# Fitting a nanobody to a transcriptional regulator

How does a binder cover an oily surface without leaving its polar groups unpaired? The target, a transcriptional regulator, presents leucine, valine and phenylalanine side chains, mostly on helices, alongside charged residues and exposed backbone. A nanobody has to meet both kinds of chemistry with three loops, CDR1 to CDR3.

Target: MLGEVCRQFRIANHIKLREIEGNPNIKTLSGFEMGVNLSSKHFMKYVRYALEHNLYNDLTMRIADGVSKGEVE

Starting nanobody: QVQLVESGGGSVQAGGSLRLSCAASGNTDDIFAMGWFRQGPGKEREGVASIMVHVNFPYYTDSVKGRFTISQDNAKNTIYLQMNSLKPEDTAMYFCAGRTVVGLRLLRPELYDYWGRGTQVTVSS

A model of the two together, with the target as the first chain:
């Protein structure tokens, strides 16, 4: 799941959910990480954070690993 | 809603090159991935190449790696497929597709919600 890739990115870099979301209500972002919410809008928050904090290569390497470990394609 | 319009198909001899374009319009802000799929005569539609648009991450089916390149112009909501070293087995109707739902499986046609009408690519010996 892409949400789990984003979660592992966040935890590995010691980032709290509110730093990604930017507001006090983080429940929908937590739902995205757990695969309950599949919205690309939430994914985009991780992308923006990664760009702003020089973590873009880390995020994209984790995505590439997740794609390679996915089922047949 | 999202509309996809392909262009750039045609006929070429084996070893030749073609470049496909797909312009997206409408409510494109939520698109997670776009890709190219193809269907040859009597065959099922198969994924060729796709791109996660927010991270510019391309993914290819094995038979086109090293020969095809997917790319995007985010300002134009457009993706491209540069097809080099074309082979007769690349002959197919090529479809542009888009999806809003996130995921790590990028070449599964059942995960794509928006489809173009297709453009024919014919590669002769």
């Amino acid at each position: 799941m892409l949400g789990e890739v984003c979660r592992q990115f966040r935890i590995a870099n010691h980032i709290k959910l509110r730093e990604i979301e930017g507001n006090p209500n983080i429940k929908t972002l937590s739902g995205f990480e757990m695969g309950v919410n599949l919205s690309s809008k939430h994914f985009m928050k991780y992308v923006r954070y990664a760009l702003e904090h020089n973590l873009y290569n880390d995020l994209t390497m984790r995505i590439a690993d997740g794609v390679s470990k996915g089922e047949v394609e | 809603q999202v509309q996809l319009v392909e262009s750039g198909g045609g006929s070429v001899q084996a070893g030749g090159s073609l470049r496909l374009s797909c312009a997206a319009s409408g409510n494109t802000d939520d698109i997670f991935a776009m890709g190219w799929f193809r269907q040859g005569p009597g065959k099922e539609r198969e994924g060729v190449a796709s791109i996660m648009v927010h991270v510019n991450f391309p993914y290819y089916t094995d038979s086109v790696k090293g020969r095809f390149t997917i790319s995007q112009d985010n300002a134009k909501n457009t993706i491209y497929l540069q097809m080099n070293s074309l082979k007769p087995e690349d002959t197919a109707m090529y479809f542009c597709a888009g999806r809003t739902v996130v995921g790590l499986r990028l070449l599964r046609p059942e995960l794509y919600d928006y489809w173009g009408r297709g453009t024919q690519v014919t590669v002769s010996s």

All structures and outcomes here reflect how a model predicts the interface, and none comes from an experiment. Residues are numbered sequentially along each chain, without an antibody numbering scheme. Mutations always belong to the binder, and each design is compared with the parent, the best design so far.

## The loops around target L2 and F43

Q: CDR1's D30 hydrogen-bonds through backbone to target S40 and forms a salt bridge with K41, while CDR3's L104 rests on target M1, L2, G66 and V67. What does D30->L/L104->N do?

A: It is predicted to bind far more weakly, with no reliable placement on the target. Removing a charge pair and putting an amide against an oily patch could each be costly.

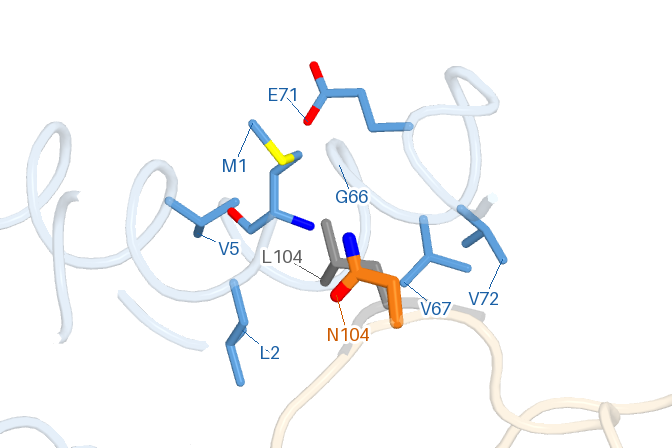
L104->N by target M1, L2, G66 and V67, with the old side chain gray, the new one orange and target residues blue. In every panel, a dashed line is a polar contact in that particular model; the text counts only contacts that most of the models share.

Q: CDR2's H54 lies against target F43 and M44. How does H54->F fare alongside L104->T, at that same oily patch?

A: The design comes out behind in the prediction. F54 adds target S40, but T104 misses M1, and D30's salt bridge and binder V102's backbone bond to target L38 disappear. Threonine may be too short and polar to replace leucine.

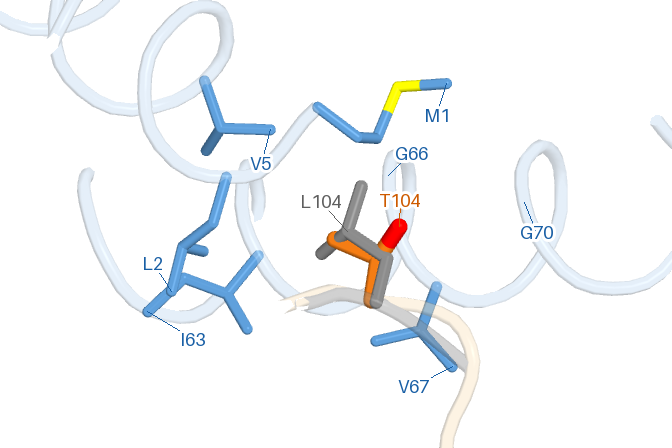
L104->T near target M1, L2, G66 and V67.

Q: Binder F32, in CDR1, covers target L2 and F43. What if its ring and the neighboring leucine contact both change, in F32->I/L104->Y?

A: Predicted binding is much weaker, and the model finds no convincing pose. Both replacements can make hydrophobic contacts, so shape may matter as much as oiliness.

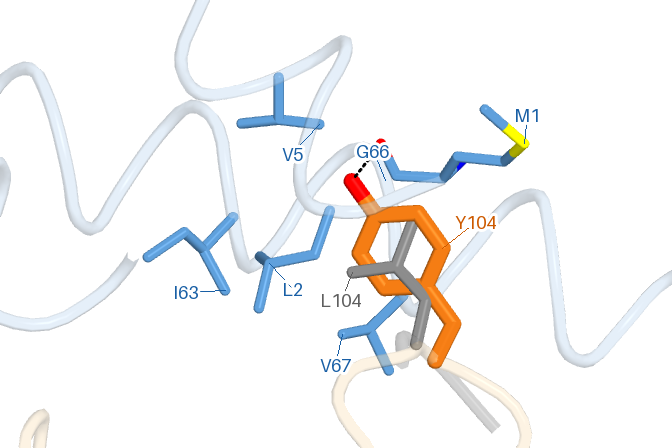
L104->Y among target M1, L2, I63 and V67.

## CDR3 beside target L38, and CDR2 along the helices

Q: Binder T100 grazes target L38 and S40, and V101 sits against L38. What comes of swapping them, T100->V/V101->T?

A: The prediction is essentially unchanged, and the parent stays. Both new residues only brush the target. Valine and threonine share a branched shape, and these positions are probably exposed enough to accept either.

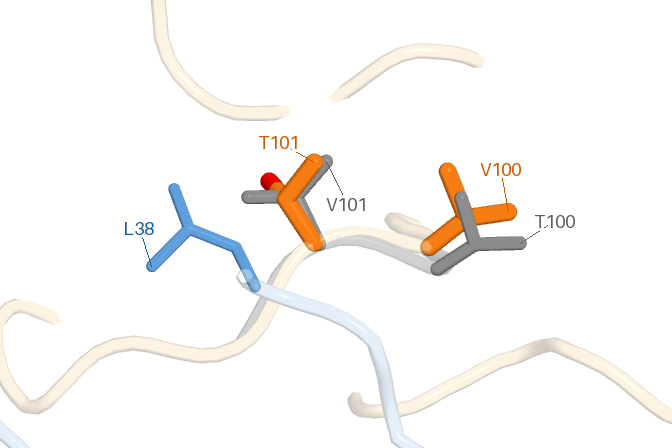
T100->V/V101->T beside target L38.

Q: Binder V55 nestles among target F43, V47, T60 and I63, with a backbone hydrogen bond to Y56. What happens with V55->I/V101->T, which again alters the L38 contact?

A: This design is predicted to bind more tightly and becomes the parent, with both mutations. I55 keeps valine's contacts and also presses against target Y56, while T101 still meets L38. The extra carbon plausibly fills the pocket better, though neither mutation is tested alone.

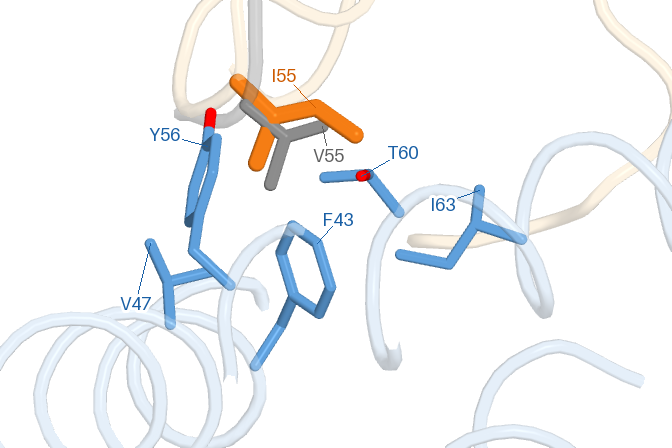
V55->I among target F43, V47, Y56, T60 and I63.

Q: Binder F57 lies across target A64 and V67. Where does F57->L lead, together with T100->V at the light contact with L38 and S40?

A: It comes out level in the prediction and is not adopted. L57 trades target V67 for I63, and V100 remains peripheral. I55 loses its backbone bond, while binder R105 gains contact with target E71. Leucine apparently supplies enough nonpolar surface.

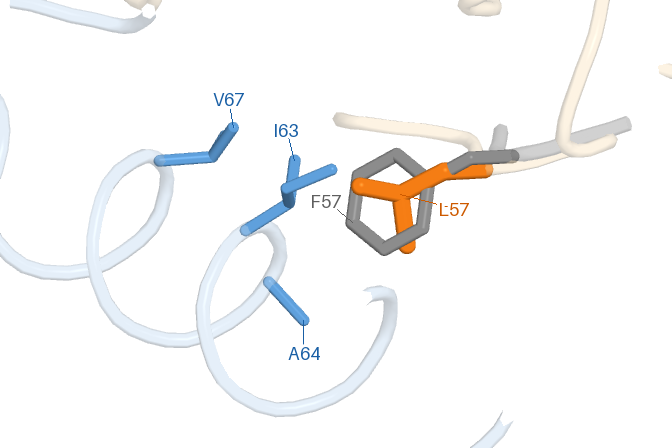
F57->L near target I63, A64 and V67.

Q: And F57->N/L107->A, which replaces that ring on target A64 and V67 and shortens a leucine skimming E71?

A: The pair is predicted to bind more weakly. N57 hardly reaches its partners, and A107 makes no lasting contact. Binder H54 also leaves target F43, and R105 loses a hydrogen bond to the backbone of target G70. A small amide probably covers this nonpolar helix face poorly.

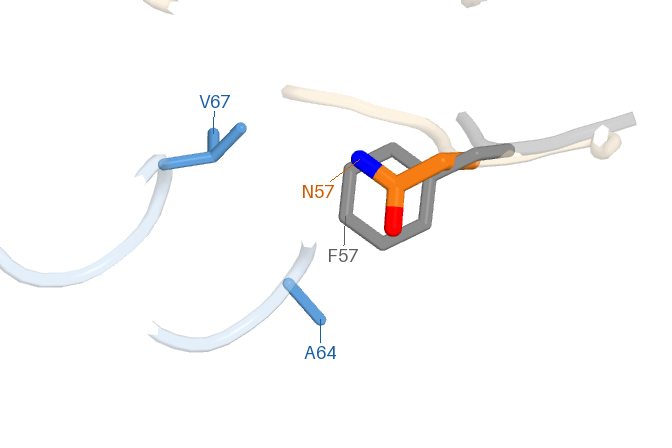
F57->N opposite target A64 and V67.

Q: Binder G103 only just meets target L2. What follows from F57->Y/G103->L, which also adds a hydroxyl to the ring over A64 and V67?

A: The design falls far behind in the prediction. Y57 keeps both contacts and L103 reaches target L38, but binder I55, T101 and V102 lose target T60, L38 and F32, respectively. A side chain at 103 may distort the loop, although the hydroxyl could contribute.

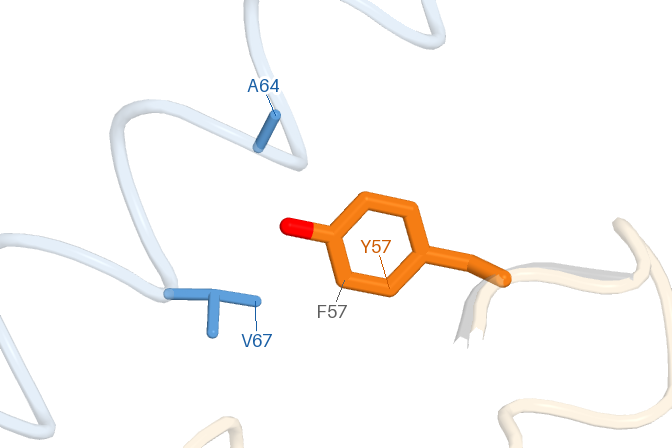
F57->Y over target A64 and V67.

## CDR3 from target L38 to E73

Q: Binder L106 leans on target V67, and L107 skims E71. What is the effect of L106->Y/L107->P?

A: Weaker binding is predicted. Neither new residue holds a steady contact, binder Y59 loses target V67 and E71, and R105 loses its bond to G70. Proline's constraint or tyrosine's bulk may displace this stretch.

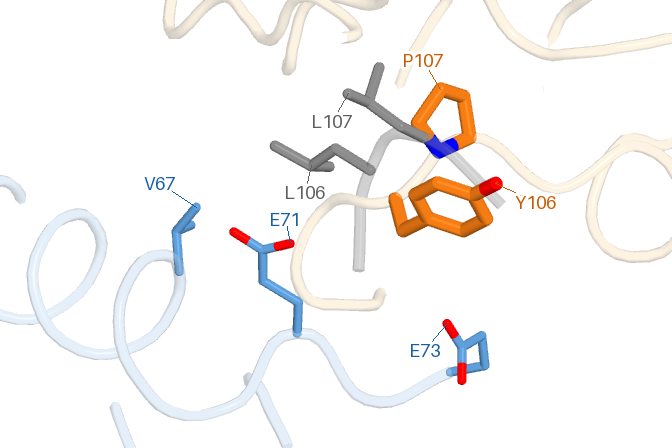
L106->Y/L107->P near target V67, E71 and E73.

Q: Binder R105 lies against target G70 and hydrogen-bonds to the backbone of G70 and E73. How does G103->Y/R105->L do, with the glycine near target L2 also replaced?

A: It trails by a wide margin in the prediction. Y103 meets target L38, and L105 still touches G70 but has no side-chain hydrogen-bond donor. Lost polar bonds and a less flexible loop are both plausible causes.

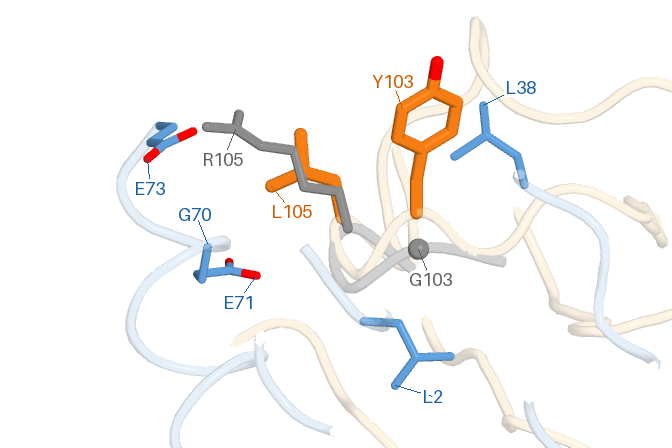
G103->Y/R105->L with target L2, L38, G70 and E73.

Q: Binder V102 sits among target L2, F32, L38 and S40, pairing its backbone with L38. Binder F32 covers target L2, S40 and F43 in this parent. What about F32->N/V102->G?

A: The design is predicted to bind much more weakly, and its position on the target is uncertain. Both mutations remove nonpolar surface around target L2, probably leaving too little to seat the loops.

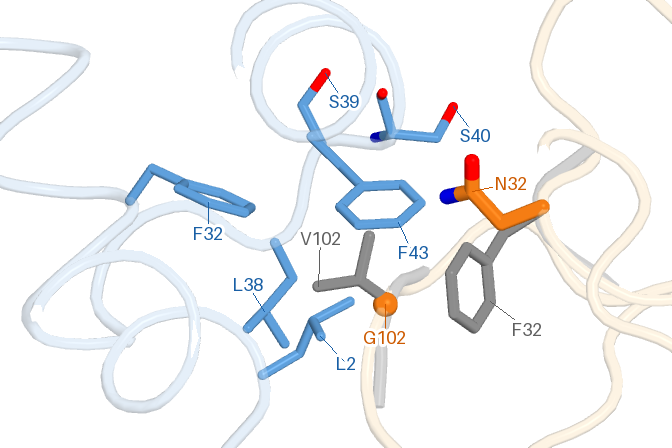
F32->N/V102->G, overlaid on the earlier design's pose, with target L2, F32, L38 and F43.

Q: Binder T101 touches target L38, and G103 grazes L2. What does T101->V/G103->Y bring?

A: It comes out far behind in the prediction. Both residues merely brush target L38, and V102 loses target F32. Since valine at 101 served in the starting design, suspicion falls on replacing glycine, which can adopt backbone angles other residues resist.

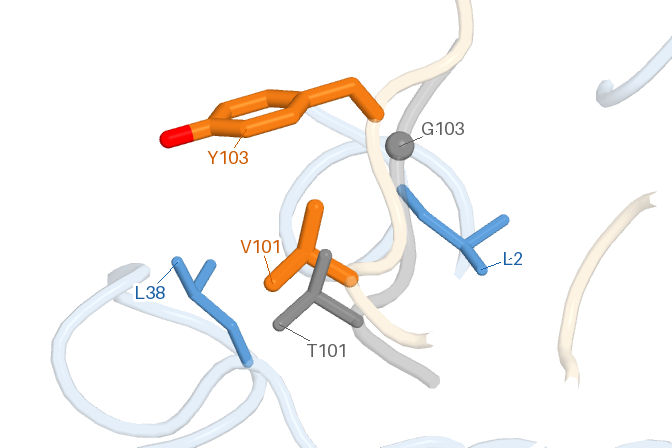
T101->V/G103->Y beside target L2 and L38.

Q: What if V102, in its pocket by target L2 and L38, and L106, on target V67, both grow in V102->I/L106->F?

A: Predicted binding is far weaker. F106 keeps V67, but I102 loses L2 and the backbone bond to L38. Contacts shift in the other loops too, with D30 losing its bond to target S40 and H54 leaving F43. The pocket may have no room for another carbon.

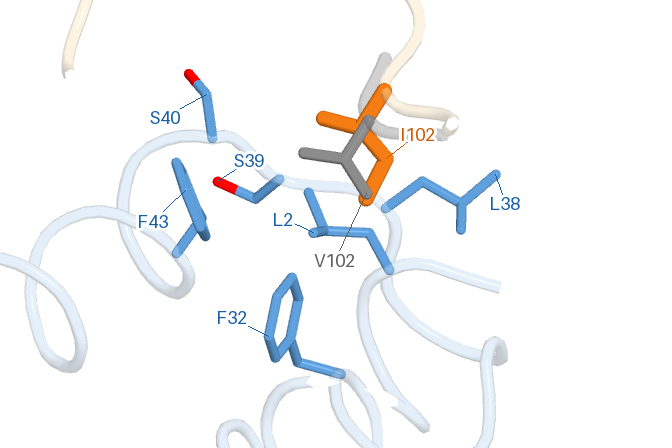
V102->I among target L2, F32, L38 and S40.

Q: How does H54->F/L104->R fare, changing the histidine on target F43 and M44 and the leucine on M1, L2, G66 and V67?

A: The prediction puts it far behind. R104 bonds to target G66's backbone and forms a salt bridge with E73, but abandons M1 and L2. F54 again adds S40, and I55 loses target T60. The new polar bonds seemingly fail to repay the lost hydrophobic cover.

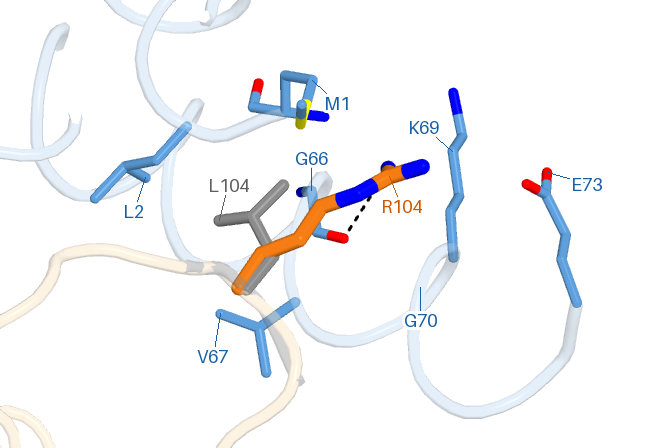
L104->R with target M1, L2, G66 and E73.

Q: In this parent, D30 makes a backbone hydrogen bond to target S40. What results from D30->T/V102->H, which also replaces the valine against target L2, F32 and L38?

A: It is predicted to bind far more weakly. H102 keeps valine's contacts and adds a bond to target N37's backbone. T30 only grazes S40, binder T100 gains a bond there, and R105 loses its bond to G70. These contacts hardly explain so large a drop, though burying a polar ring may be costly.

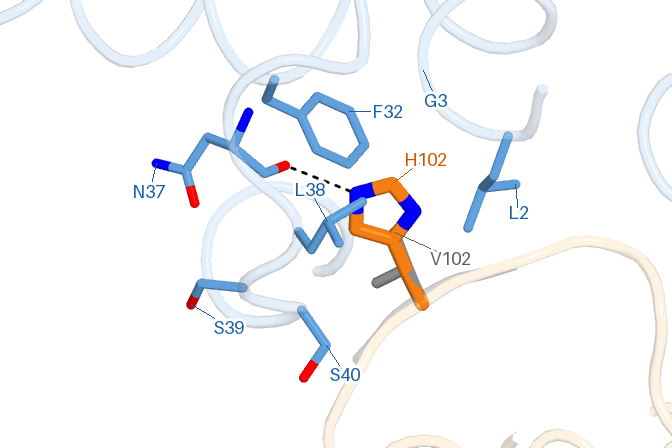
V102->H near target L2, F32, N37 and L38.

## CDR1 and CDR2 around target F43

Q: D30 bonds to target S40, and I55 fills the pocket of target F43, V47, Y56, T60 and I63. Where does D30->M/I55->L land?

A: It lands behind the parent in the prediction. M30 keeps the backbone bond and touches target K41, but cannot complement its charge. L55 loses T60, suggesting that the branch point shared by valine and isoleucine suits this pocket.

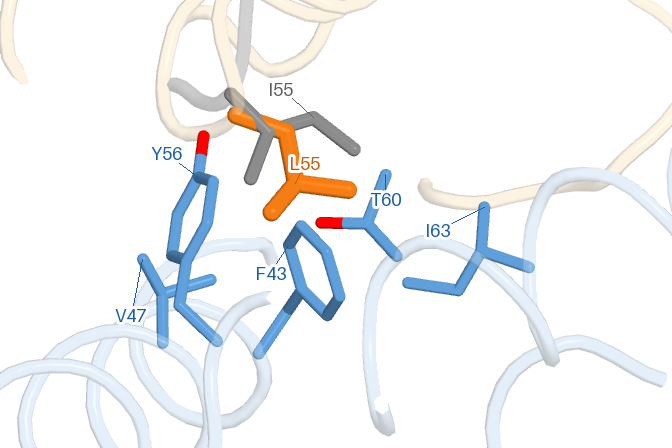
L55 from I55->L among target F43, V47, Y56, T60 and I63.

Q: Binder M52 rests on target I63, and H54 on F43 and M44. What does M52->I/H54->P do?

A: It is predicted to bind more tightly and becomes the parent. P54 keeps both contacts, while I52 lightly touches target F43, I63 and V67. D30 gains contact with K41, and R105 loses its bond to G70. The contacts offer little explanation, but proline may help hold CDR2 in shape, and either mutation could be responsible.

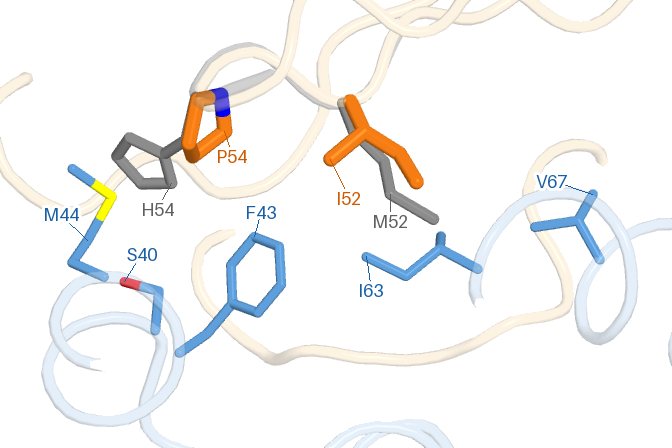
M52->I/H54->P near target F43, M44, I63 and V67.

## What the target wants

The best design overall carries M52->I/H54->P/V55->I/V101->T. It comes out ahead of the starting nanobody in the prediction, with a confidently modelled interface.

Best design: QVQLVESGGGSVQAGGSLRLSCAASGNTDDIFAMGWFRQGPGKEREGVASIIVPINFPYYTDSVKGRFTISQDNAKNTIYLQMNSLKPEDTAMYFCAGRTTVGLRLLRPELYDYWGRGTQVTVSS

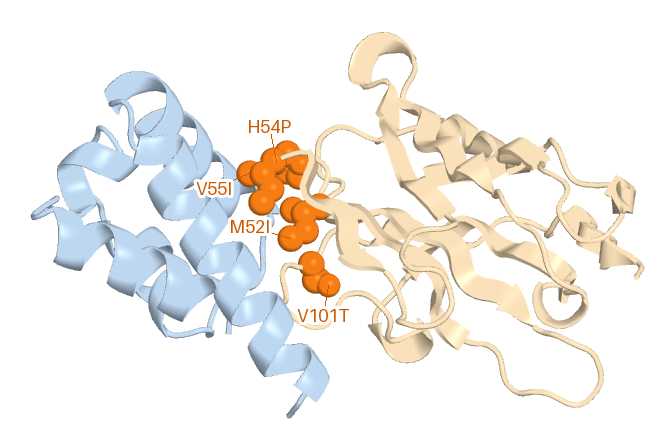
The final complex, with the target pale blue, the binder pale orange and the side chains changed from the start as orange spheres.

Because mutations come in pairs, preferences at single positions remain inferences. The predictions favor closely fitted hydrophobic side chains. In CDR3, that means V102 against target L2, F32 and L38, with its backbone bond intact, flexible G103 next to it, and leucines at 104 and 106 covering target M1, L2, G66 and V67.

In CDR2, they favor I55 in the pocket by target V47, Y56, T60 and I63, P54 paired with I52, and phenylalanine or leucine at 57 over target A64. In CDR1, they favor binder F32 on target L2 and F43, and acidic D30 beside K41. Binder positions 100 and 101 appear to accept valine or threonine.

The predictions argue against large side chains at 103, resizing V102, and polar or charged replacements for L104, even when these bring new hydrogen bonds.